Q: One acidic residue sits among greasy isoleucines and valines on this target, a PqqD family protein from unclassified Chloroflexota. The binder is a nanobody.
Target sequence: MPDQITDPLDQIYTKDPAIVARQIAGEMILVPIRQNVGDLESIYLLNETAVFAWQLLDGSITLADIRNRITNEFEVDEQNAGQDLLELMADLERVGAVVKV
Starting nanobody: QVQLQESGGGLVQPGGSLRLSCTASESLTNPLFEGWYRQISGKERELVARIILVLDTIDYSDSVKGRFTITRDNTKNTVYLQMNSLKRGDTAVYYCNARMIGGHRLQDIWGQGTQVTVSS

Predicted starting complex, target first:
Amino acid sequence: MPDQITDPLDQIYTKDPAIVARQIAGEMILVPIRQNVGDLESIYLLNETAVFAWQLLDGSITLADIRNRITNEFEVDEQNAGQDLLELMADLERVGAVVKV
Amino acid sequence: QVQLQESGGGLVQPGGSLRLSCTASESLTNPLFEGWYRQISGKERELVARIILVLDTIDYSDSVKGRFTITRDNTKNTVYLQMNSLKRGDTAVYYCNARMIGGHRLQDIWGQGTQVTVSS
């Protein structure tokens, strides 16, 4: 039977507890503390919108909810906010900063 | 533009010691890490030791643990690598490195390298 297609914005993410967030020189960075070879190759810089989204990743709300909050807080349209958020999640998964709930 | 300059390399007998210095041309503000890499002839550049300032930790490669010590002197803008119990396999060009944040991106700064030769 074919798998049902789901909206990626219905996903819920939470932070990986092995990630450290630090503010340096006006930037916020995510640093893995337990990754193997290449730990410092996985440092990820968060822009202002990404910091806002990161703080909402608590395992309780969907990406669609986060997108809506982004459009309420920033001057960005819903389609771009959603697309940017999905790209952010892919990047954060790649560096091990988030997990799907 | 910040420049890093290594010194202290040279020829040493097996079992001997050397102290490498890496001096920045000006004070580094908010570096993420500072450290030492080396390139053994015919191989890729590899980590030796680094101070991960953002995590307040120090990282040593397995091949140098217990023999090498990295330290930092902010008053002299200098990072040191104390190399004890040197082996022929430690022969390499040693490079100083710092990683910085600037303009919303990560930037690496490298020194020119200093030769360490361990030979009898």
What should a reader know first?

A: The acidic residue is the target's E27. It lies on a strand near I24 and I29, so a partner here meets a charge inside a mostly hydrophobic patch. Nearby are strand residues R22, V31 and L45, and helix residues V37, D39 and L40. Numbering runs sequentially along each chain. Structures and binding effects alike are computed, the latter from how a structure prediction model rates the interface; nothing is measured.

Q: The starting design is the first parent. How does R99→K/L106→Q look for binding? Both positions are in CDR3.

A: The model settles on no reliable pose for the parent, so what R99 and L106 touch is unknown. The outlook is poor: predicted binding deteriorates, and the parent stays. The variant has no dependable pose either. Q106 replaces a greasy side chain with a polar one, which may hurt, but R99→K came with it and the contacts cannot explain the result.

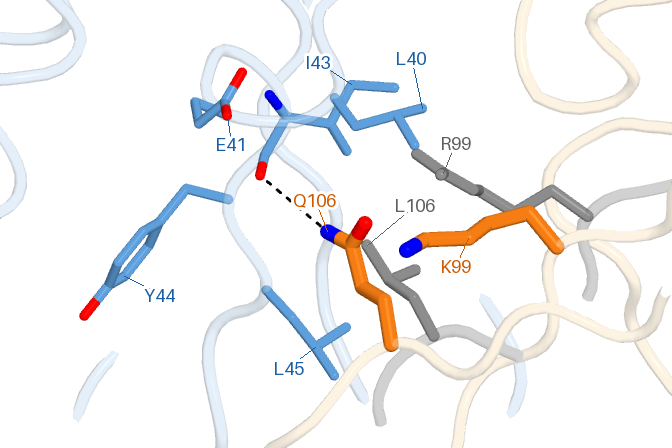
The mutations R99→K/L106→Q near target residues L40, E41, I43, Y44 and L45, with old side chains gray, new ones orange and the target's residues blue. Each close-up shows one of several predicted models, with close polar atoms joined by dashes; the discussion ignores those that don't recur across predictions.

Q: Identify the impact of I101→L/H104→N/L106→T on the binding strength of this binder.

A: All three are CDR3 residues, and their partners in the parent are still unresolved. Predicted binding strength decreases, so the parent is kept. The variant's contacts are just as uncertain. T106 is smaller and more polar than leucine, a possible handicap, but the three mutations cannot be separated.

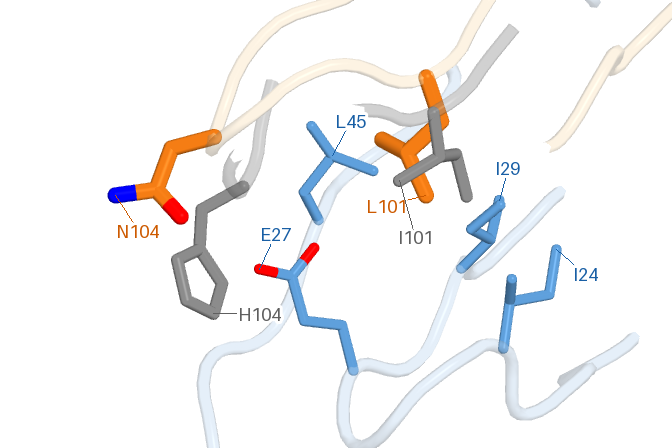
The mutations I101→L/H104→N/L106→T, with target residues I24, E27, I29 and L45 drawn.

Q: Is L106→F likely to make the binder stickier toward the target?

A: L106 has no contact that can be trusted in the parent. Yes, the variant is likely stickier by prediction, and it becomes the new parent. The model now commits to a pose, with F106 packed against the target's I43 and L45. Phenylalanine's broad, greasy ring probably suits those two hydrophobic residues. This is a single mutation, so the gain belongs to it.

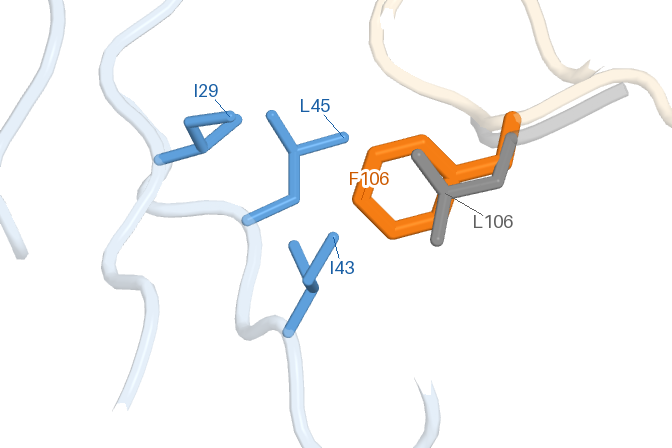
The mutation L106→F beside target residues I29, I43 and L45.

Q: Does R50→I/G102→F/F106→Y strengthen or weaken the complex with the target?

A: In the parent, R50 in CDR2 packs against the target's L40, G102 in CDR3 makes slight contact with E27, and F106 covers I43 and L45. The variant weakens the predicted complex by a wide margin, so F106 and the rest of the parent stay. The confident pose is lost, leaving no new contacts to read. Y106 adds a polar hydroxyl to a ring that faced greasy residues, which may contribute, but the other two mutations share the blame.

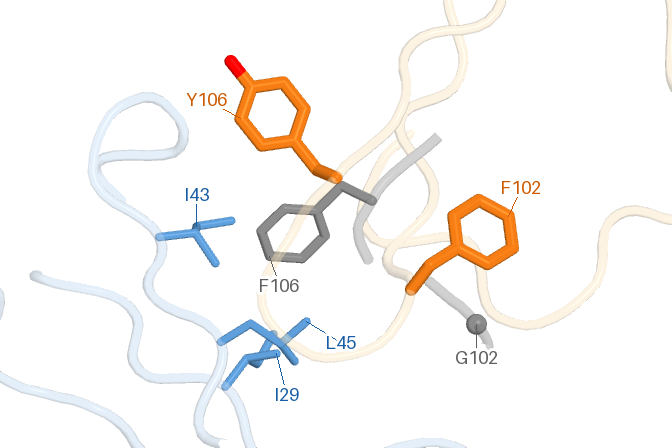
The mutations G102→F and F106→Y, laid onto the earlier design's pose, near target residues I29, I43 and L45.

Q: How does G103→R look for binding?

A: G103, in CDR3, only grazes the target's E27. The outlook is very poor: predicted binding deteriorates sharply, and the parent is unchanged. No dependable contact can be assigned to R103. Arginine's positive charge might seem a match for E27, yet it brings no predicted benefit. The likelier issue is bulk, since glycine has no side chain and arginine has a long one.

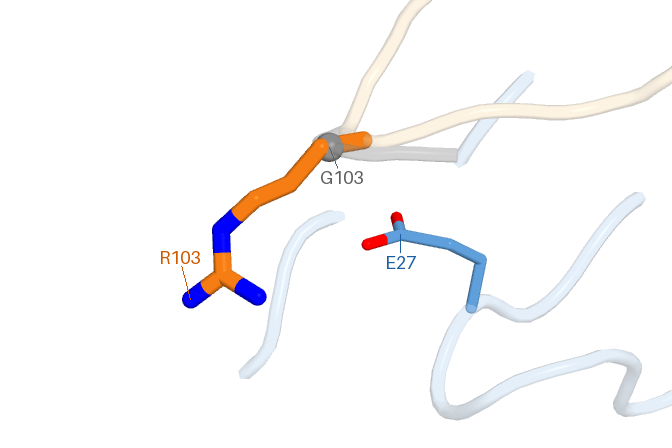
The mutation G103→R beside target residue E27.

Q: Identify the impact of N30→H/L55→D on the binding strength of this binder.

A: N30, in CDR1, packs on the target's I24 and A25, while L55, in CDR2, packs on V20 and V31. Predicted binding strength decreases greatly, and the parent is retained. The pose is no longer reliable, so neither replacement has a readable contact. D55 would put a negative charge where leucine met two valines, a plausible reason, though N30→H is not ruled out.

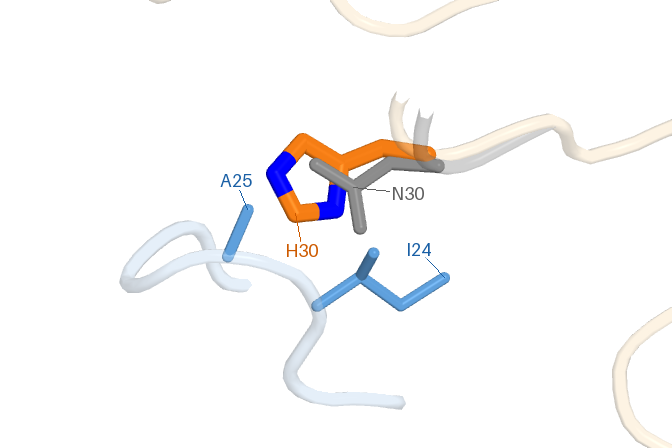
The mutation N30→H, laid onto the earlier design's pose, near target residues I24 and A25.

Q: Is F106→E likely to make the binder stickier toward the target?

A: F106 packs against the target's I43 and L45. No, the variant is likely much less sticky by prediction, and the parent keeps its phenylalanine. E106 has no trustworthy contacts. Exchanging a greasy ring for a negative charge probably suits this hydrophobic pair badly, and here the mutation stands alone.

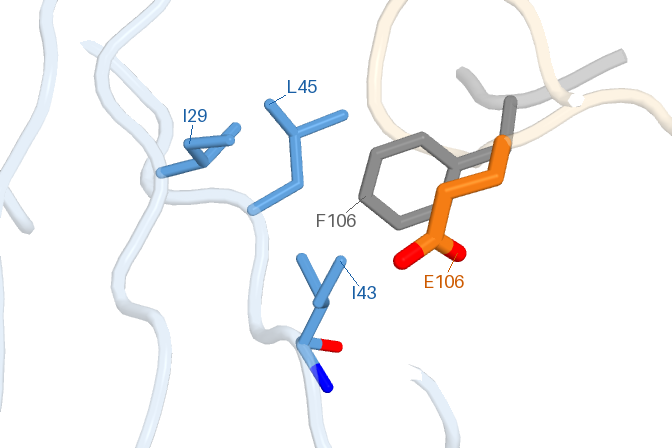
The mutation F106→E, laid onto the earlier design's pose, with target residues I29, I43 and L45.

Q: Does N30→Q/R99→Y strengthen or weaken the complex with the target?

A: N30 packs on the target's I24 and A25, and the side chain of R99 hydrogen-bonds to the backbone of L40. The variant weakens the predicted complex severely, so both original residues remain. No confident arrangement replaces the old one. Tyrosine lacks arginine's positive charge and may not replace its bond, but the N30→Q change is equally open to suspicion.

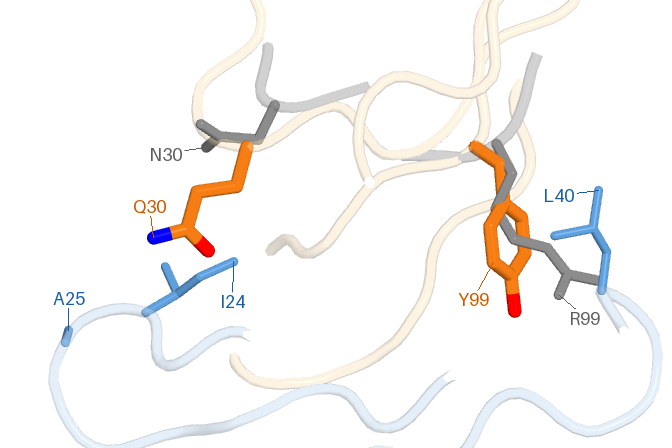
The mutations N30→Q/R99→Y, with target residues I24, A25 and L40 drawn.

Q: How does R50→H/R99→M/H104→Y look for binding?

A: R50 packs on the target's L40, and R99 bonds through its side chain to that residue's backbone. H104, in CDR3, packs on E27 and hydrogen-bonds to it through both its backbone and its side chain. The outlook is very poor: predicted binding deteriorates by a large margin, and the parent stands. The variant's contacts cannot be assigned. Methionine is uncharged, so M99 may not replace arginine's polar contact, but the result does not single out any of the three.

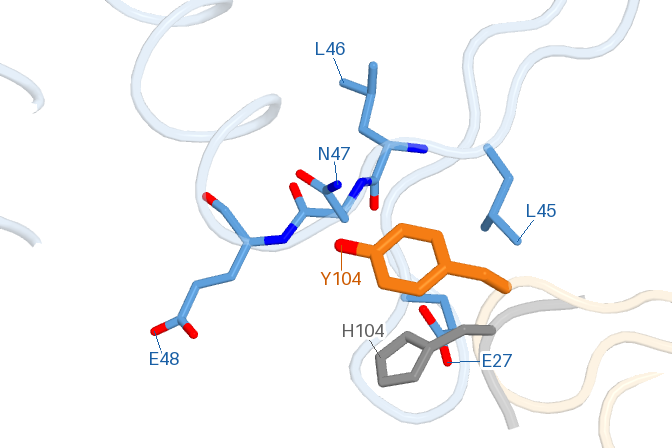
The mutation H104→Y, laid onto the earlier design's pose, near target residues E27, L45, L46, N47 and E48.

Q: Identify the impact of R50→K on the binding strength of this binder.

A: R50 packs on the target's L40. Predicted binding strength is essentially unaffected, and the parent remains R50. K50 touches L40 more lightly. Lysine keeps the positive charge and a long side chain, which may be why so little changes.

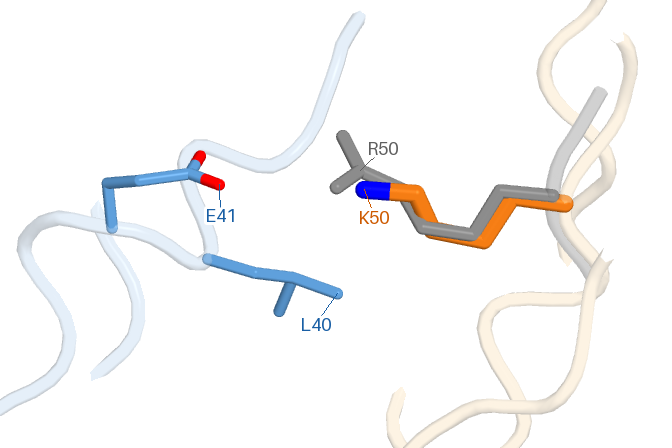
The mutation R50→K beside target residues L40 and E41.

Q: Is F33→K/I101→N/G103→R likely to make the binder stickier toward the target?

A: F33, in CDR1, packs on the target's L40. I101 packs on I24, E27 and L45, while G103 brushes E27. No, the variant is likely far less sticky by prediction, and the parent is kept. Its binding pose is unresolved. G103→R alone already carries a large predicted loss, so this variant says little about K33 or N101, even though both put polar groups where greasy ones had been.

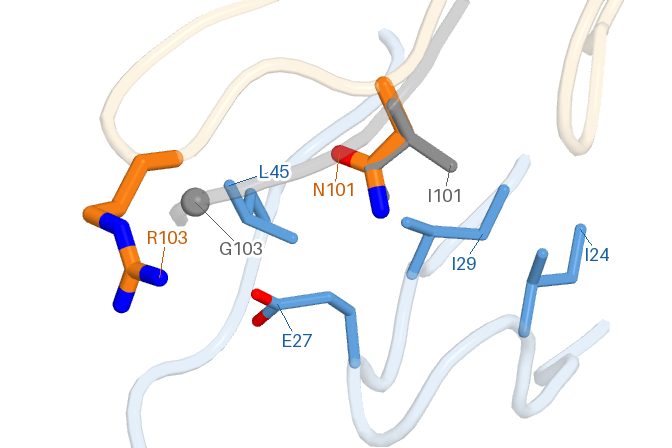
The mutations I101→N and G103→R, laid onto the earlier design's pose, near target residues I24, E27, I29 and L45.

Q: Does L32→E/D59→N strengthen or weaken the complex with the target?

A: L32, in CDR1, lightly touches the target's I24 and I29, and D59, in CDR2, packs on V37. The variant weakens the predicted complex greatly, so L32 and D59 stay in the parent. Neither new residue has a contact worth trusting. E32 would bring a negative charge close to two isoleucines, which may be costly, but the effect of D59→N is not isolated.

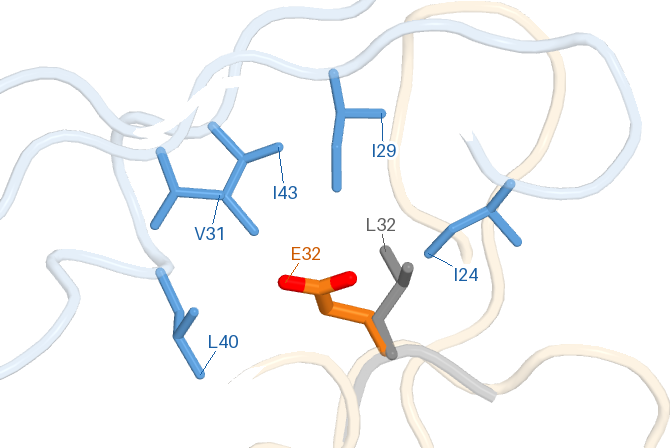
The mutation L32→E, laid onto the earlier design's pose, with target residues I24, I29, V31, L40 and I43.

Q: How does G103→L look for binding?

A: G103 makes only faint contact with the target's E27. The outlook is very poor: predicted binding deteriorates strongly, and glycine stays. L103 has no reliable placement. Since charged arginine and greasy leucine both fare badly here, added bulk is a better guess than charge.

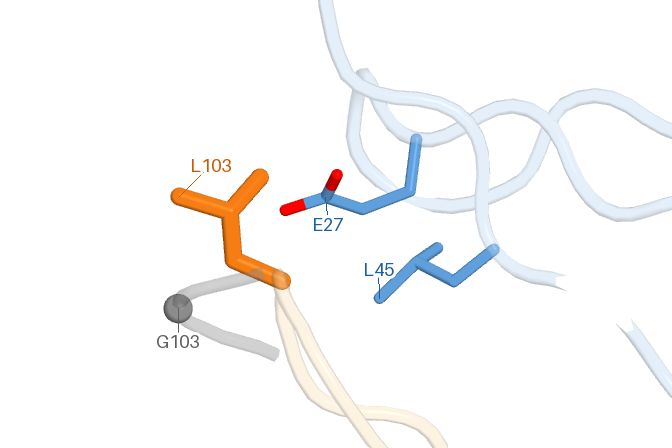
The mutation G103→L, laid onto the earlier design's pose, near target residues E27 and L45.

Q: Identify the impact of R50→G/I101→F/G103→L on the binding strength of this binder.

A: R50 packs on the target's L40, I101 on I24, E27 and L45, and G103 skims E27. Predicted binding strength decreases heavily, leaving the parent as it was. The model offers no firm contacts for the variant. G103→L alone is already predicted to be very harmful, so the share owed to G50 or F101 cannot be judged.

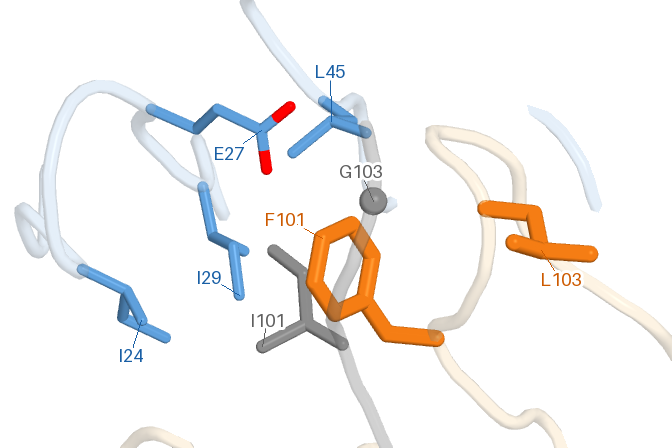
The mutations I101→F and G103→L, with target residues I24, E27, I29 and L45 drawn.

Q: Is L32→I/D59→V likely to make the binder stickier toward the target?

A: L32 lightly touches the target's I24 and I29, and D59 packs on V37. Yes, the variant is likely stickier by prediction, and both mutations carry forward into a new parent. The pose shifts: I32 packs on I29, V59 packs on Q35, and F33 adds I43. In exchange, I52 loses L40 and V54 loses R22. Removing the negative charge at 59 may suit this largely greasy surface, but the two mutations are not separated.

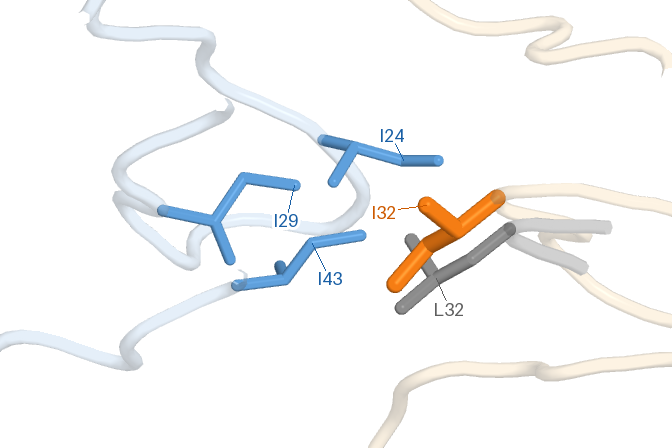
The mutation L32→I beside target residues I24, I29 and I43.

Q: Does R50→H/L55→V/V59→I strengthen or weaken the complex with the target?

A: All three lie in CDR2. In the parent, R50 barely reaches the target's L40, L55 packs on R22 and V31, and V59 packs on Q35. The variant strengthens the predicted complex by a wide margin and becomes the parent. H50 now packs on L40, V55 adds I33, and I59 spans Q35, N36, V37, D39 and L40. I52 also regains L40. Isoleucine's larger greasy side chain may help I59 cover more surface, though credit cannot be divided among the three.

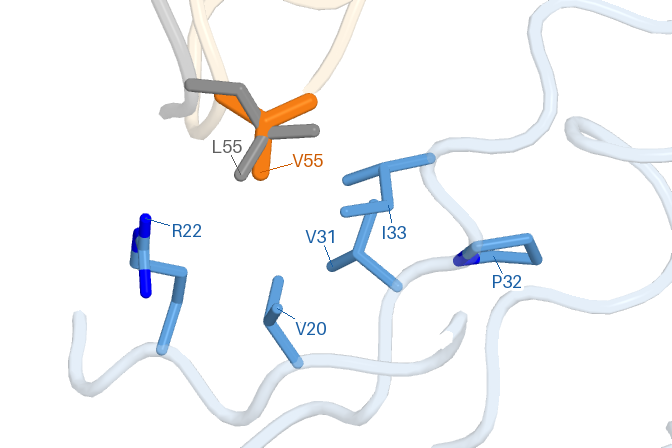
The mutation L55→V near target residues V20, R22, V31, P32 and I33.

Q: How does F33→V/I52→M/R105→W look for binding?

A: F33 packs on the target's L40 and I43, I52 in CDR2 on L40, and R105 in CDR3 barely meets L45. The outlook is very poor: predicted binding deteriorates sharply, and the parent stays. V33 keeps L40 but loses I43, M52 moves to P32 and I43, and W105 still only grazes L45. Elsewhere, H50 gains a side-chain hydrogen bond to the backbone of G38 and packs on D39, while V54 reaches I29. L47, in the framework, loses L40, and I59 loses N36 and V37. Valine's smaller size may explain the lost I43 contact, but not the whole result.

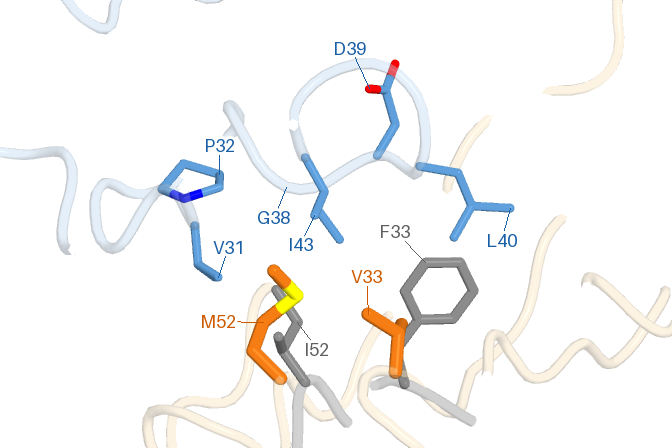
The mutations F33→V and I52→M, with target residues V31, P32, G38, D39, L40 and I43.

Q: Identify the impact of F106→L on the binding strength of this binder.

A: F106 packs on the target's I29, I43 and L45. Predicted binding strength decreases greatly, so phenylalanine is kept. L106 holds I43 and L45 but loses I29. R99 regains its side-chain bond to the backbone of L40, while I59 loses N36 and V37, and H104 loses its backbone bond to E27. Leucine is greasy too, so the likely shortfall is its smaller, non-aromatic side chain.

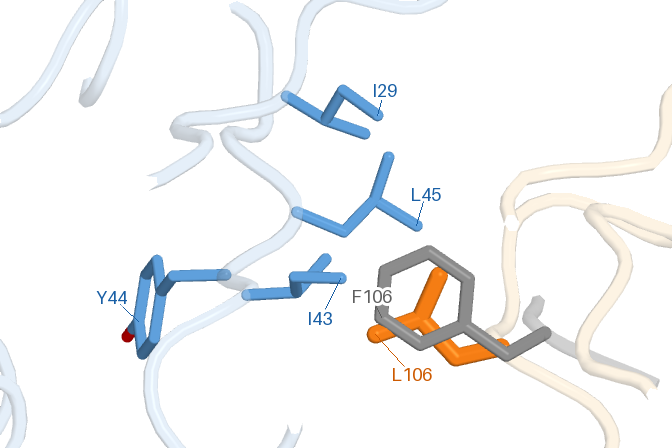
The mutation F106→L beside target residues I29, I43, Y44 and L45.

Q: Is V54→I/T57→I likely to make the binder stickier toward the target?

A: Both are in CDR2. V54 packs on the target's V31 and hydrogen-bonds to R22 through its backbone, and T57 packs on Q35. No, the variant is likely less sticky by prediction, and the parent is unchanged. I54 keeps those contacts and adds I29, while I57 trades Q35 for I33. I32 gains I24 and I43, and I101 gains L45, but I59 loses Q35, N36 and D39. Extra greasy bulk may have disturbed the fit around I59, though which mutation is responsible is unclear.

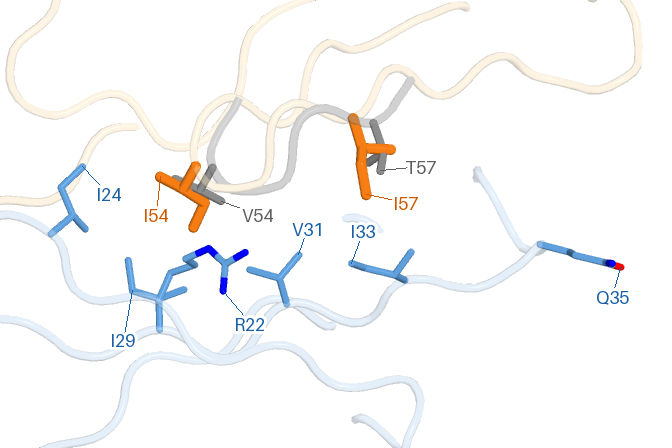
The mutations V54→I/T57→I near target residues R22, I24, I29, V31, I33 and Q35.

Q: Which design is the overall best?

A: The variant that introduced R50→H/L55→V/V59→I, which also carries L106→F and L32→I from earlier parents. Position 59 went from aspartate through valine to isoleucine. Its predicted binding is far better than the starting design's, with a confident pose.
Best nanobody: QVQLQESGGGLVQPGGSLRLSCTASESLTNPIFEGWYRQISGKERELVAHIILVVDTIIYSDSVKGRFTITRDNTKNTVYLQMNSLKRGDTAVYYCNARMIGGHRFQDIWGQGTQVTVSS

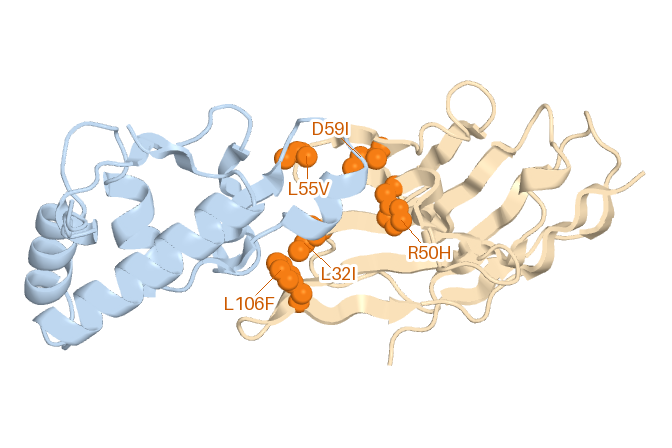
The whole final complex, with the target pale blue, the binder pale orange and the side chains that differ from the start shown as orange spheres.

Q: What does this target want from a binder?

A: The predictions favor a greasy surface with a few well-placed polar contacts. Position 106 is the clearest case: phenylalanine against I29, I43 and L45 is favored over leucine and glutamate in single mutations, and polar replacements there also fared badly in company. Position 103 favors glycine, as both bulkier side chains tried alone were costly.

In CDR2, I59 covers Q35 through L40, V55 meets R22, V31 and I33, and H50 and I52 pack on L40. Small or medium greasy side chains look suitable at 55 and 59, but their benefits were never isolated. Position 50 tolerates lysine in place of arginine, and histidine appears in both a poor variant and the best one, so its value depends on its company or remains unclear.

In CDR1, I32 and F33 supply greasy contacts to I29, L40 and I43, while N30 packs on I24 and A25. For E27, the best model keeps H104, which bonds through both backbone and side chain, beside I101. Changes at 30, 33, 101 and 104 came only in groups, so keeping these residues is a cautious choice rather than a proven need.

What to avoid is a charge facing the I43 and L45 pair, bulk at 103, and the assumption that more grease always helps: V54→I/T57→I gained contacts yet was predicted to bind less well.